# Designing a nanobody against an aminoglycoside acetyltransferase: a review of the mutations

The surface covered by the binder is a mixed patch of helix, strand and loop. It offers aromatic and greasy side chains, small polar ones, and both acidic and basic groups. It belongs to aminoglycoside N(6')-acetyltransferase type 1, an enzyme that inactivates aminoglycoside antibiotics by acetylating them. The binder is a nanobody, and residues in both proteins are numbered sequentially along the chains shown.

Target sequence: MRPARDHELGQVASLRWHWVHDQPYGGANLPNHDDYVTAAAAWARTHGDSHVAFVARSSGSAIGMAWLALLERVPAPDRMQRLNGDLQSCYVLREFRGRGVGSRLVAAVLQEARRRGCEHVTVHASPLSVPMYERAGFEHNPELLWSVTDGP

Starting nanobody: QVQLQESGGGLVQAGGSLRVSCAASGRKLSSYAMAWFRQAPGKEREFLAAMAIAGDKFYGDSVRGRFTISRDYAKNSVDLQLDGLRPEDTAVYYCAASRSVDEPRRPEKYAYWGQGTQVTVSS

Computed backbone of the complex, before any changes:
Amino acid sequence: MRPARDHELGQVASLRWHWVHDQPYGGANLPNHDDYVTAAAAWARTHGDSHVAFVARSSGSAIGMAWLALLERVPAPDRMQRLNGDLQSCYVLREFRGRGVGSRLVAAVLQEARRRGCEHVTVHASPLSVPMYERAGFEHNPELLWSVTDGP
Amino acid sequence: QVQLQESGGGLVQAGGSLRVSCAASGRKLSSYAMAWFRQAPGKEREFLAAMAIAGDKFYGDSVRGRFTISRDYAKNSVDLQLDGLRPEDTAVYYCAASRSVDEPRRPEKYAYWGQGTQVTVSS
Repeated sequence: MRPARDHELGQVASLRWHWVHDQPYGGANLPNHDDYVTAAAAWARTHGDSHVAFVARSSGSAIGMAWLALLERVPAPDRMQRLNGDLQSCYVLREFRGRGVGSRLVAAVLQEARRRGCEHVTVHASPLSVPMYERAGFEHNPELLWSVTDGP
Repeated sequence: QVQLQESGGGLVQAGGSLRVSCAASGRKLSSYAMAWFRQAPGKEREFLAAMAIAGDKFYGDSVRGRFTISRDYAKNSVDLQLDGLRPEDTAVYYCAASRSVDEPRRPEKYAYWGQGTQVTVSS
């Protein structure tokens, strides 16, 4: 597993569209596949400094993806350049699940985060995916809090 | 349960072009890897092109640079543009679909097949 190249960002976007489109309550007011893929791939090409895509392949086909978001932190007295990572999705096509692809994508995200000097990486995991992240070295931290800011 | 139907075959002179189309019903093509094969009498099915679920394209060596696969989600169809046709391209052209694309060149990996459309290239 490795960071996706620019010519692979269309496949990465398509995988995210399939993930969203396959949800039981998905579909209403979602853009069609080609419009989304075009827009999301274009967005990704201009956001390489803040968002890194990863792709997993089997026999030349893209079968899984993950995203690493990068956030600069306010300088501390002992460190002027600070960076955090956020793992923003990990998706594997249904027919390829149960083969360790997701774990290898997470490992690739963490390796890239280390290479870039991230102090930590966060993830908002589904309950079913929590054990995979724990095996990859994620820990529960009760000092990390969040607040809902969505409107009504 | 996806049903596939090819169209657009016919007679064309050597050097000409033709577009064959595969319309799907019963299921959306977005859930399938799609492929085109052809078969001439007395020969095994030959892989021509495939498109994986996420959009990766694959071509057979004999047709690379001449044939182009494309997909239209609005029409629920996959097309094969045939350019620079030669008499040896004469065959029945088949559309196929699979939920997996592990080995896109192997016909046994595809669970769903159309009836075929005849393409004949004259000298």

The structures and outcomes here are all computed, the outcomes from a prediction model's view of the interface, and no experiment has confirmed them.

In the starting model, CDR2 sat at the center. Ile53 lay against the target's His18 and Leu93, and Ala54 against Gln11 and Leu15. Asp56 formed a salt bridge with Arg57, hydrogen bonds to Gln11 and the backbone of Ala62, and a contact with Ser61. Phe58 covered Gly60 and Ser61. At the edges, Ser30 in CDR1 met Trp17 and His18, framework Tyr73 met His33, and CDR3 reached Ser58, Glu95, Phe96 and the target's own Arg99.

## Round 1: Asp56 to Thr, Asp102 to Leu

Asp56 held Gln11, Arg57, Ser61 and Ala62. Asp102, in CDR3, hydrogen-bonded to Ser58, touched Phe96 and formed a salt bridge with the target's Arg99. Under this pair, binding to the target was predicted to be far worse, and the starting design stayed in place. The model found no reliable placement for either new residue. Both mutations removed a negative charge that had faced an arginine, which probably hurt.

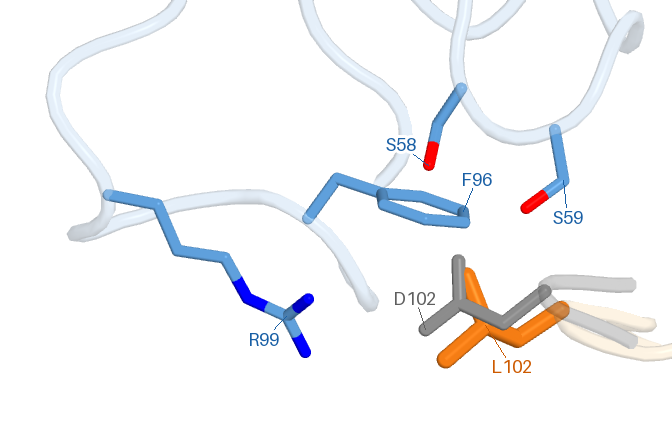
Asp102 to Leu, with the old side chain in gray, the new one in orange and target residues Ser58, Ser59, Phe96 and Arg99 in blue. Dashes in these pictures mark polar contacts in a single prediction; the discussion ignores those that don't recur across predictions.

## Round 2: Asp56 to Gln, Phe58 to Arg

Asp56 was changed again, this time alongside Phe58, the CDR2 aromatic resting on Gly60 and Ser61. The predicted effect on binding was strongly negative, and the mutations were dropped. The variant's interface could not be modelled with confidence. Gln is polar but uncharged, so it could not replace the salt bridge to Arg57, a likely part of the loss.

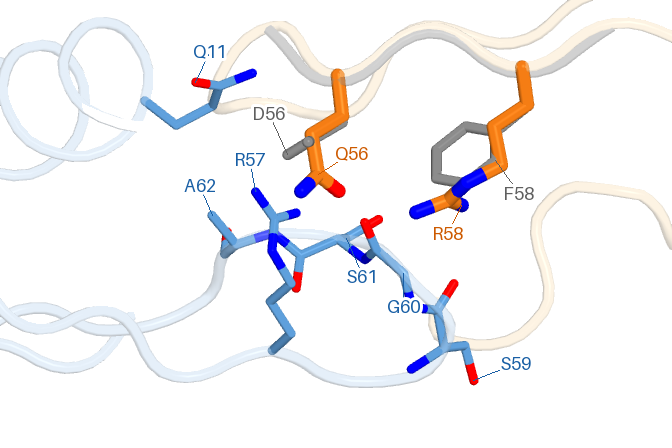
Asp56 to Gln and Phe58 to Arg on the earlier design's pose, near target residues Gln11, Arg57, Gly60, Ser61 and Ala62.

## Round 3: Ile53 to Phe, Gly55 to Tyr

Ile53 lay against His18 and Leu93, while Gly55 only grazed Gln11. Against the target, this variant was predicted to perform far worse than the best design so far, which was kept. No trustworthy contacts emerged for Phe53 or Tyr55. Both replacements are larger, and the added bulk may not have fitted.

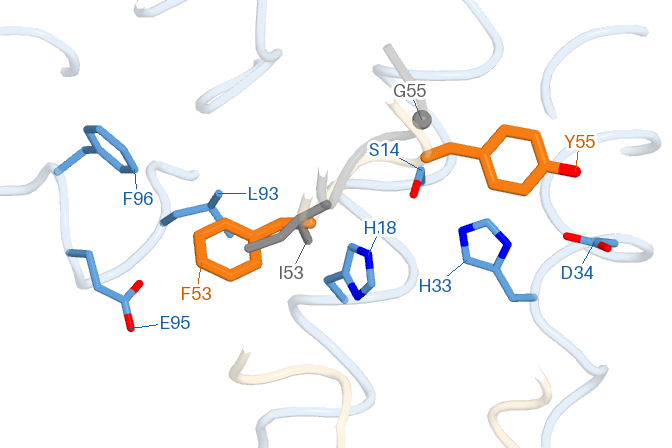
Ile53 to Phe and Gly55 to Tyr, near target residues His18, His33, Leu93 and Phe96.

## Round 4: Ala52 to Gly, Ile53 to Leu, Ala54 to Asn

These three neighbors share CDR2. Ala52 made slight contact with Ser61, Ile53 met His18 and Leu93, and Ala54 met Gln11 and Leu15. With all three swapped in, the binder ended up a much weaker one by prediction, and the best design so far did not change. The modelled interface was again unreliable. Asn is larger and more polar than Ala, which may have suited the contact with Leu15 poorly.

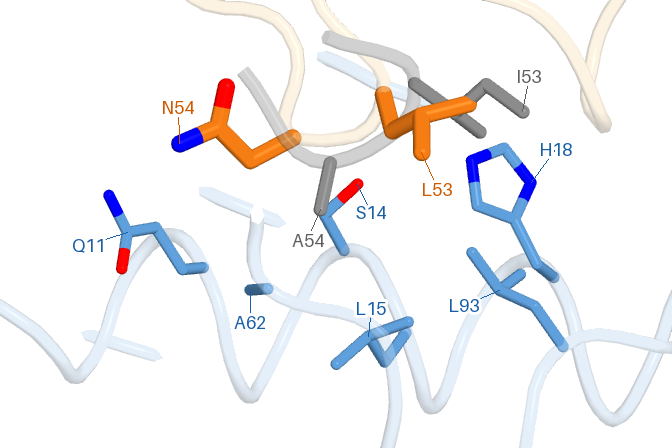
Ile53 to Leu and Ala54 to Asn, near target residues Gln11, Leu15, His18 and Leu93.

## Round 5: Arg99 to Glu, Ser100 to Tyr

Both residues are in CDR3. The binder's Arg99 rested on Glu95, and Ser100 came just within reach of Phe96. Taken together, the two mutations gave a variant predicted to bind about as tightly as the best design so far, so they were not carried forward. Glu99 still touched Glu95, now with like charges close together, and Tyr100 also reached Glu95. Asp102 lost Phe96 and its salt bridge with the target's Arg99. The new aromatic contact may have offset those losses.

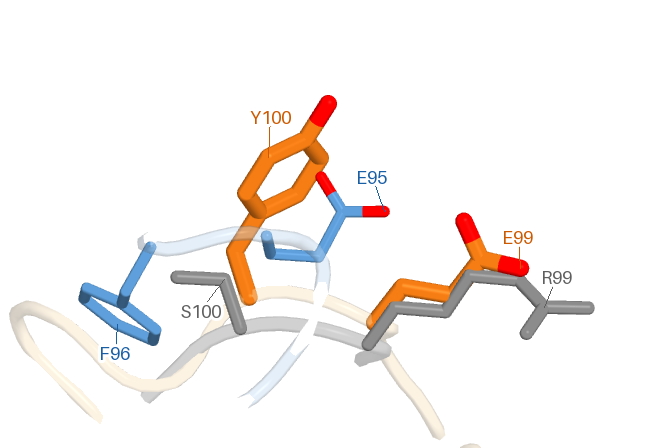
Arg99 to Glu and Ser100 to Tyr, near target residues Glu95 and Phe96.

## Round 6: Ala52 to Tyr, Asp56 to Asn, Phe58 to Met, Val101 to Ala

Three of these mutations fell in CDR2, where Ala52 brushed Ser61 and Asp56 and Phe58 kept their starting contacts. The fourth was in CDR3, where Val101 lightly met Ser61 and Phe96. Under this set, binding was predicted to be far worse, and nothing was kept. The model could not settle on an interface. Asn is close to Asp in size but has no charge, so losing the attraction to Arg57 probably contributed.

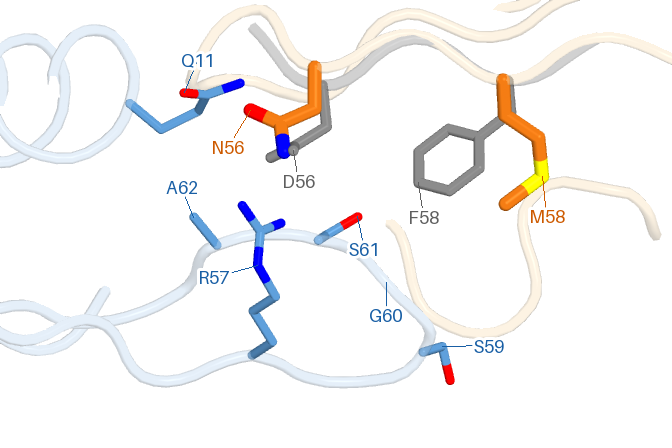
Asp56 to Asn and Phe58 to Met on the earlier design's pose, near target residues Gln11, Arg57, Gly60, Ser61 and Ala62.

## Round 7: Ser30 to Val, Ala54 to Phe, Asp56 to Leu, Ser100 to Thr

Ser30 touched Trp17, and its backbone hydrogen-bonded to His18. Ala54 met Gln11 and Leu15, Asp56 held its polar network, and Ser100 skimmed Phe96. The predicted effect on binding was strongly negative, and the best design so far stood. None of the four positions could be placed dependably. Leu56 can form neither a salt bridge nor side-chain hydrogen bonds, a likely reason for at least part of the drop.

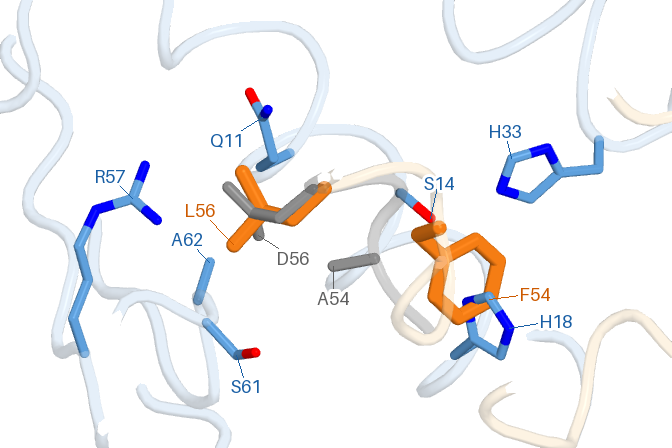
Ala54 to Phe and Asp56 to Leu on the earlier design's pose, near target residues Gln11, His18, Arg57, Ser61 and Ala62.

## Round 8: Gly55 to Met, Asp56 to Ser, Val101 to Ile

Gly55 and Val101 made only light contacts, with Gln11 and with Ser61 and Phe96 respectively, while Asp56 bound Arg57 and its neighbors. The variant was predicted to perform far worse than the best design so far and was set aside. Its contacts could not be modelled reliably. Ser keeps some polarity but not the charge that paired with Arg57, which may explain some of the loss.

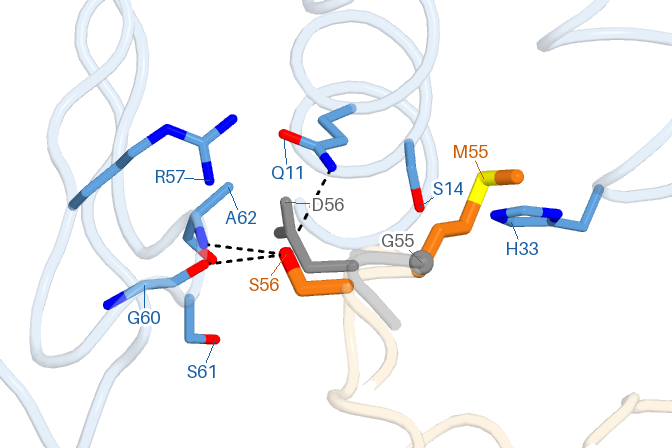
Gly55 to Met and Asp56 to Ser, near target residues Gln11, Arg57, Gly60, Ser61 and Ala62.

## Round 9: Ser30 to Val, Tyr32 to Phe

Both residues are in CDR1. Ser30 touched Trp17 and made its backbone hydrogen bond to His18, while Tyr32 had no steady contact with the target. With both swapped in, the binder ended up a stronger one by prediction, and the pair was carried forward. Val30 kept the earlier contacts and added one with the side of His18. A greasier side chain probably suits this aromatic spot, though Phe32, still without a contact, may have contributed.

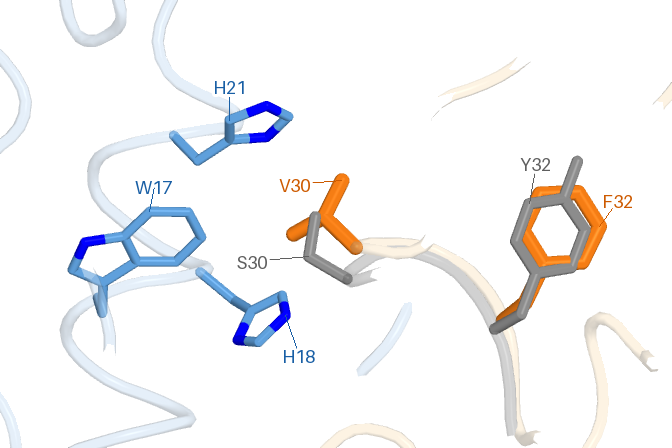
Ser30 to Val and Tyr32 to Phe, near target residues Trp17, His18 and His21.

## Round 10: Ile53 to Gln, Ala54 to Arg

Ile53 still met His18 and Leu93, and Ala54 now touched Ala62 as well as Gln11 and Leu15. This variant was predicted to bind far less tightly than the best design so far, which was retained. The new side chains had no dependable placement. Gln is polar where Ile was greasy, and Arg is long and charged where Ala was small. Either change could have been disruptive.

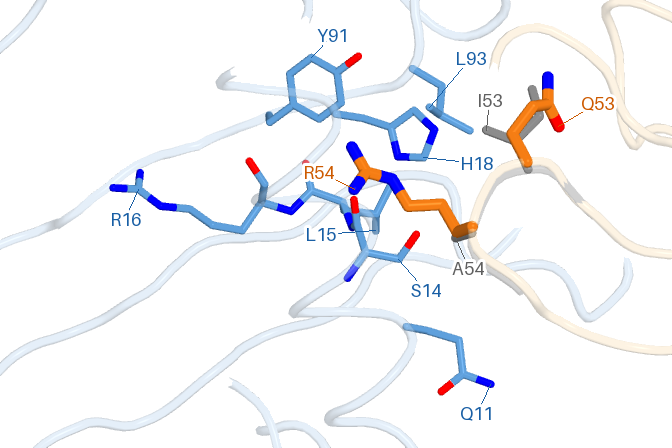
Ile53 to Gln and Ala54 to Arg on the earlier design's pose, near target residues Gln11, Leu15, His18 and Leu93.

## Round 11: Ser31 to Asp, Ala52 to Met, Arg99 to Glu, Ala111 to Asp

Ser31 and Ala111 had no steady target contact, Ala52 brushed Ser61, and the binder's Arg99 lay on Glu95. Under this set, binding was predicted to be better, and all four mutations were kept. Met52 now sat against Ser61, and Glu99 formed a salt bridge with Arg94 despite the nearby Glu95. Ser100 gained Glu95 and Asp102 gained Ser58, but Val101 lost Ser61 and Phe96, and Asp102 lost its salt bridge. The longer Met and the new charge pair may have helped, but their shares cannot be separated.

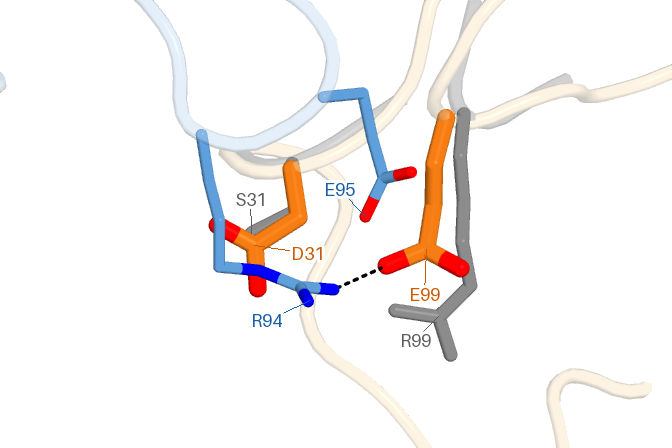
Ser31 to Asp and Arg99 to Glu, near target residues Arg94 and Glu95.

## Round 12: Val30 to Tyr, Met52 to Gly, Lys109 to Arg

Val30 touched Trp17 and His21 and kept its backbone bond to His18. Met52 covered Ser61, and Lys109 touched nothing. The predicted effect on binding was negative, so the mutations were not adopted. Tyr30 made the same contacts as Val30, but Gly52 made none. Ser100 and Val101 gained hydrogen bonds to Glu95 and Ser61, while Asp56 lost Gln11, Ala54 lost Ala62 and Glu99 lost Arg94. Gly has no side chain to cover Ser61, which may be part of the cost.

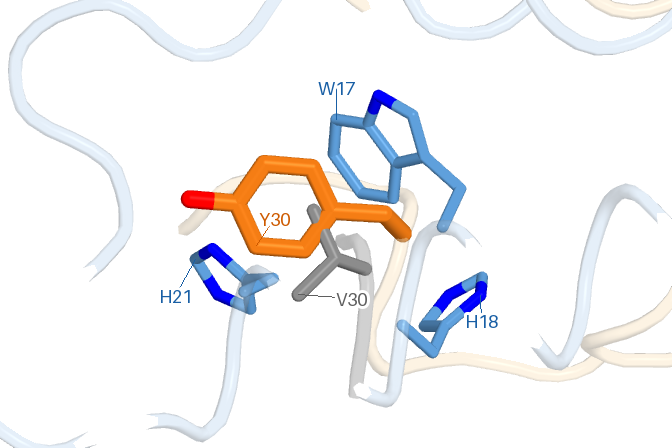
Val30 to Tyr, near target residues Trp17, His18 and His21.

## Round 13: Met34 to Ser, Asp102 to Ala, Arg105 to Tyr

Met34 and Arg105 had no steady target contact. Asp102 touched Ser58 and Phe96 and hydrogen-bonded to Ser58 and, through its backbone, Ser59. Against the target, this variant was predicted to perform far better than the best design so far, and all three mutations were carried forward. Ala102 only skimmed Glu95. Val30 gained His33 and Tyr73 gained Asn32, but Met52 lost Ser61, Ala54 lost Ala62, Glu99 lost Arg94, and framework Asp72 came close to Asp34. These contacts do not explain so large a gain.

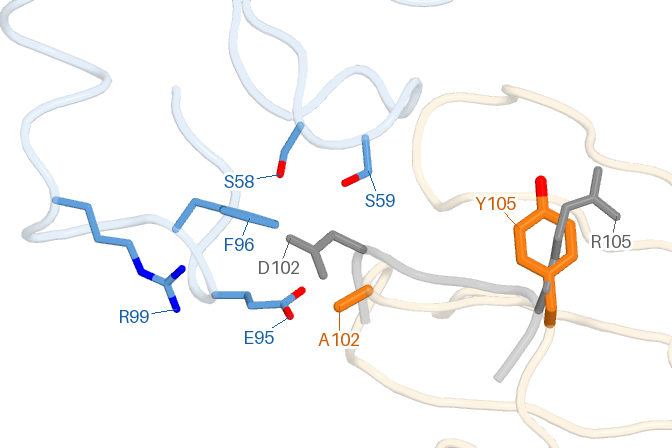
Asp102 to Ala and Arg105 to Tyr, near target residues Ser58, Ser59, Glu95 and Phe96.

## Round 14: Asp56 to Ile, Val101 to Leu

Asp56 again had its full set of contacts with Gln11, Arg57, Ser61 and Ala62. Val101 touched Ser61 and Phe96, with a backbone hydrogen bond to Glu95. With both swapped in, the binder ended up a much weaker one by prediction, and the round 13 design was kept. Neither residue could be placed with confidence. Ile56 is greasy and uncharged, a poor partner for Arg57.

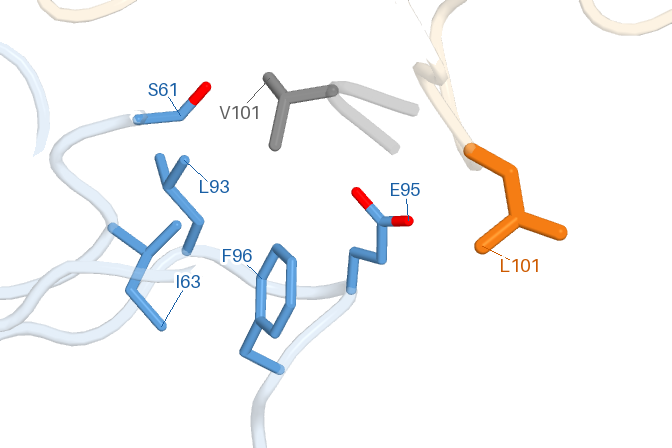
Val101 to Leu on the earlier design's pose, near target residues Ser61, Leu93, Glu95 and Phe96.

## Round 15: Ile53 to Ala, Asp56 to Tyr, Val101 to Ala

Ile53 met His18 and Leu93, while Asp56 and Val101 held the contacts described in the previous round. The variant was predicted to bind far less tightly than the best design so far and was discarded. The model gave no dependable interface. Ala is smaller than either residue it replaced, and Tyr56 lacks the acid's charge, so both greasy contact and charge pairing probably suffered.

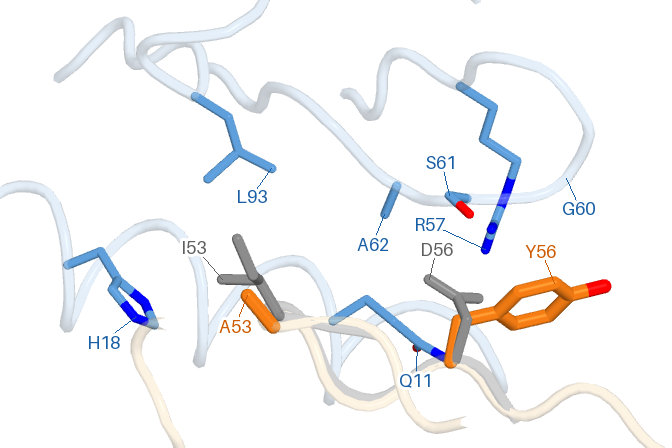
Ile53 to Ala and Asp56 to Tyr on the earlier design's pose, near target residues Gln11, His18, Arg57, Ser61 and Leu93.

## Round 16: Met52 to Leu, Ile53 to Val, Asp56 to Thr, Val101 to Ile

Met52 now only grazed Ser61, and the other three residues had the same contacts as before. Under this set, binding was predicted to be far worse, and the best design so far remained. The new interface was not resolved reliably. The three greasy swaps were mild in character, so the loss of charge at position 56 is a plausible main cause, though no variant isolated it.

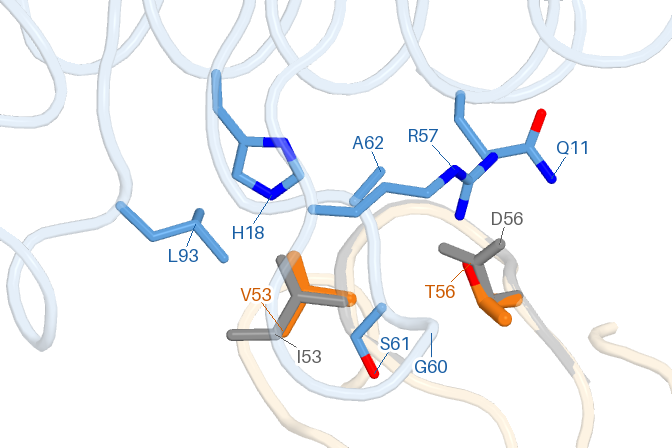
Ile53 to Val and Asp56 to Thr on the earlier design's pose, near target residues Gln11, His18, Arg57, Ser61 and Leu93.

## Round 17: Val30 to Ser, Asp31 to Thr, Ala54 to Met, Val101 to Arg

Val30 touched Trp17 and His33, with its backbone bonded to His18, and Asp31 came just within reach of His18. Ala54 met Gln11 and Leu15, and Val101 met Ser61, Phe96 and Glu95. The predicted effect on binding was strongly negative, and none of the mutations was kept. No firm contacts could be assigned. Arg101 put a long, charged side chain where a small greasy one had touched Phe96, which may have been disruptive.

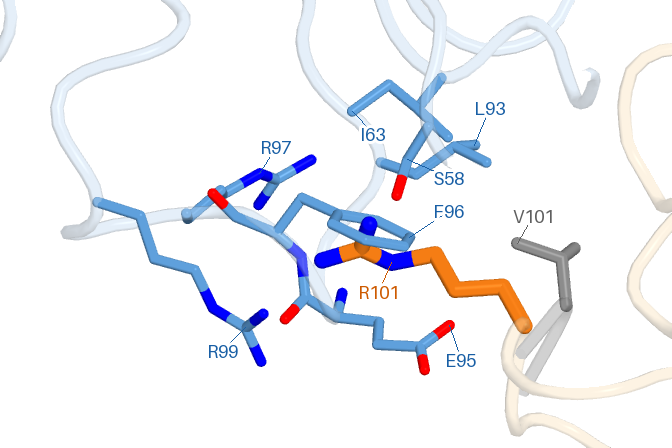
Val101 to Arg on the earlier design's pose, near target residues Leu93, Glu95, Phe96, Arg97 and Arg99.

## The best design overall

The round 13 design finished as the best, with a predicted gain over the start that was large. It carries Ser30 to Val, Ser31 to Asp, Tyr32 to Phe, Met34 to Ser, Ala52 to Met, Arg99 to Glu, Asp102 to Ala, Arg105 to Tyr and Ala111 to Asp.

Final nanobody: QVQLQESGGGLVQAGGSLRVSCAASGRKLVDFASAWFRQAPGKEREFLAAMMIAGDKFYGDSVRGRFTISRDYAKNSVDLQLDGLRPEDTAVYYCAASESVAEPYRPEKYDYWGQGTQVTVSS

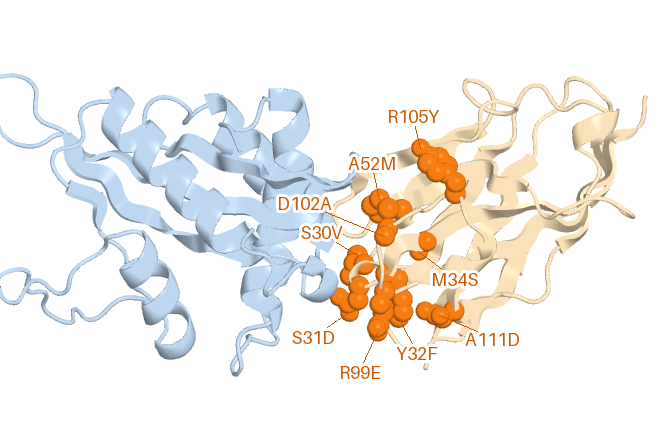
The whole final complex, with the target in pale blue, the binder in pale orange and the side chains that differ from the start as orange spheres.

## What this target wants from a binder

The predictions favor keeping the CDR2 core. At position 56 they favor Asp, whose charge matches the target's Arg57 and whose side chain also reaches Gln11 and Ala62. Every replacement tried there, whether polar, greasy or aromatic, came with a large predicted loss, though always alongside other mutations.

Position 53 favors Ile against His18 and Leu93, and even Leu and Val appeared only in failing sets. Position 54 favors a small Ala beside Gln11 and Leu15, since all the replacements were larger and all came with large losses. Phe58 is best left alone, although it was only ever changed together with Asp56. Bulk at Gly55 also looks risky.

In CDR1, a greasy Val at position 30 suits the surface around Trp17, His18 and His33. Tyr made similar contacts there, but in a set that did worse. In CDR3, the predictions favor Val101 against Ser61 and Phe96. Ala, Ile, Leu and Arg all came with large losses, never in isolation.

Other positions are less certain. Met52 arrived with a gain, but its contact with Ser61 later faded. Glu99 was tolerated, and Ala102 belongs to the best design even though it gave up polar contacts. Tyr73 was never varied, yet it touches Trp17, Asn32 and His33 in the final model and deserves protection. Asp72, close to the target's Asp34, is an untested place to relieve like charges.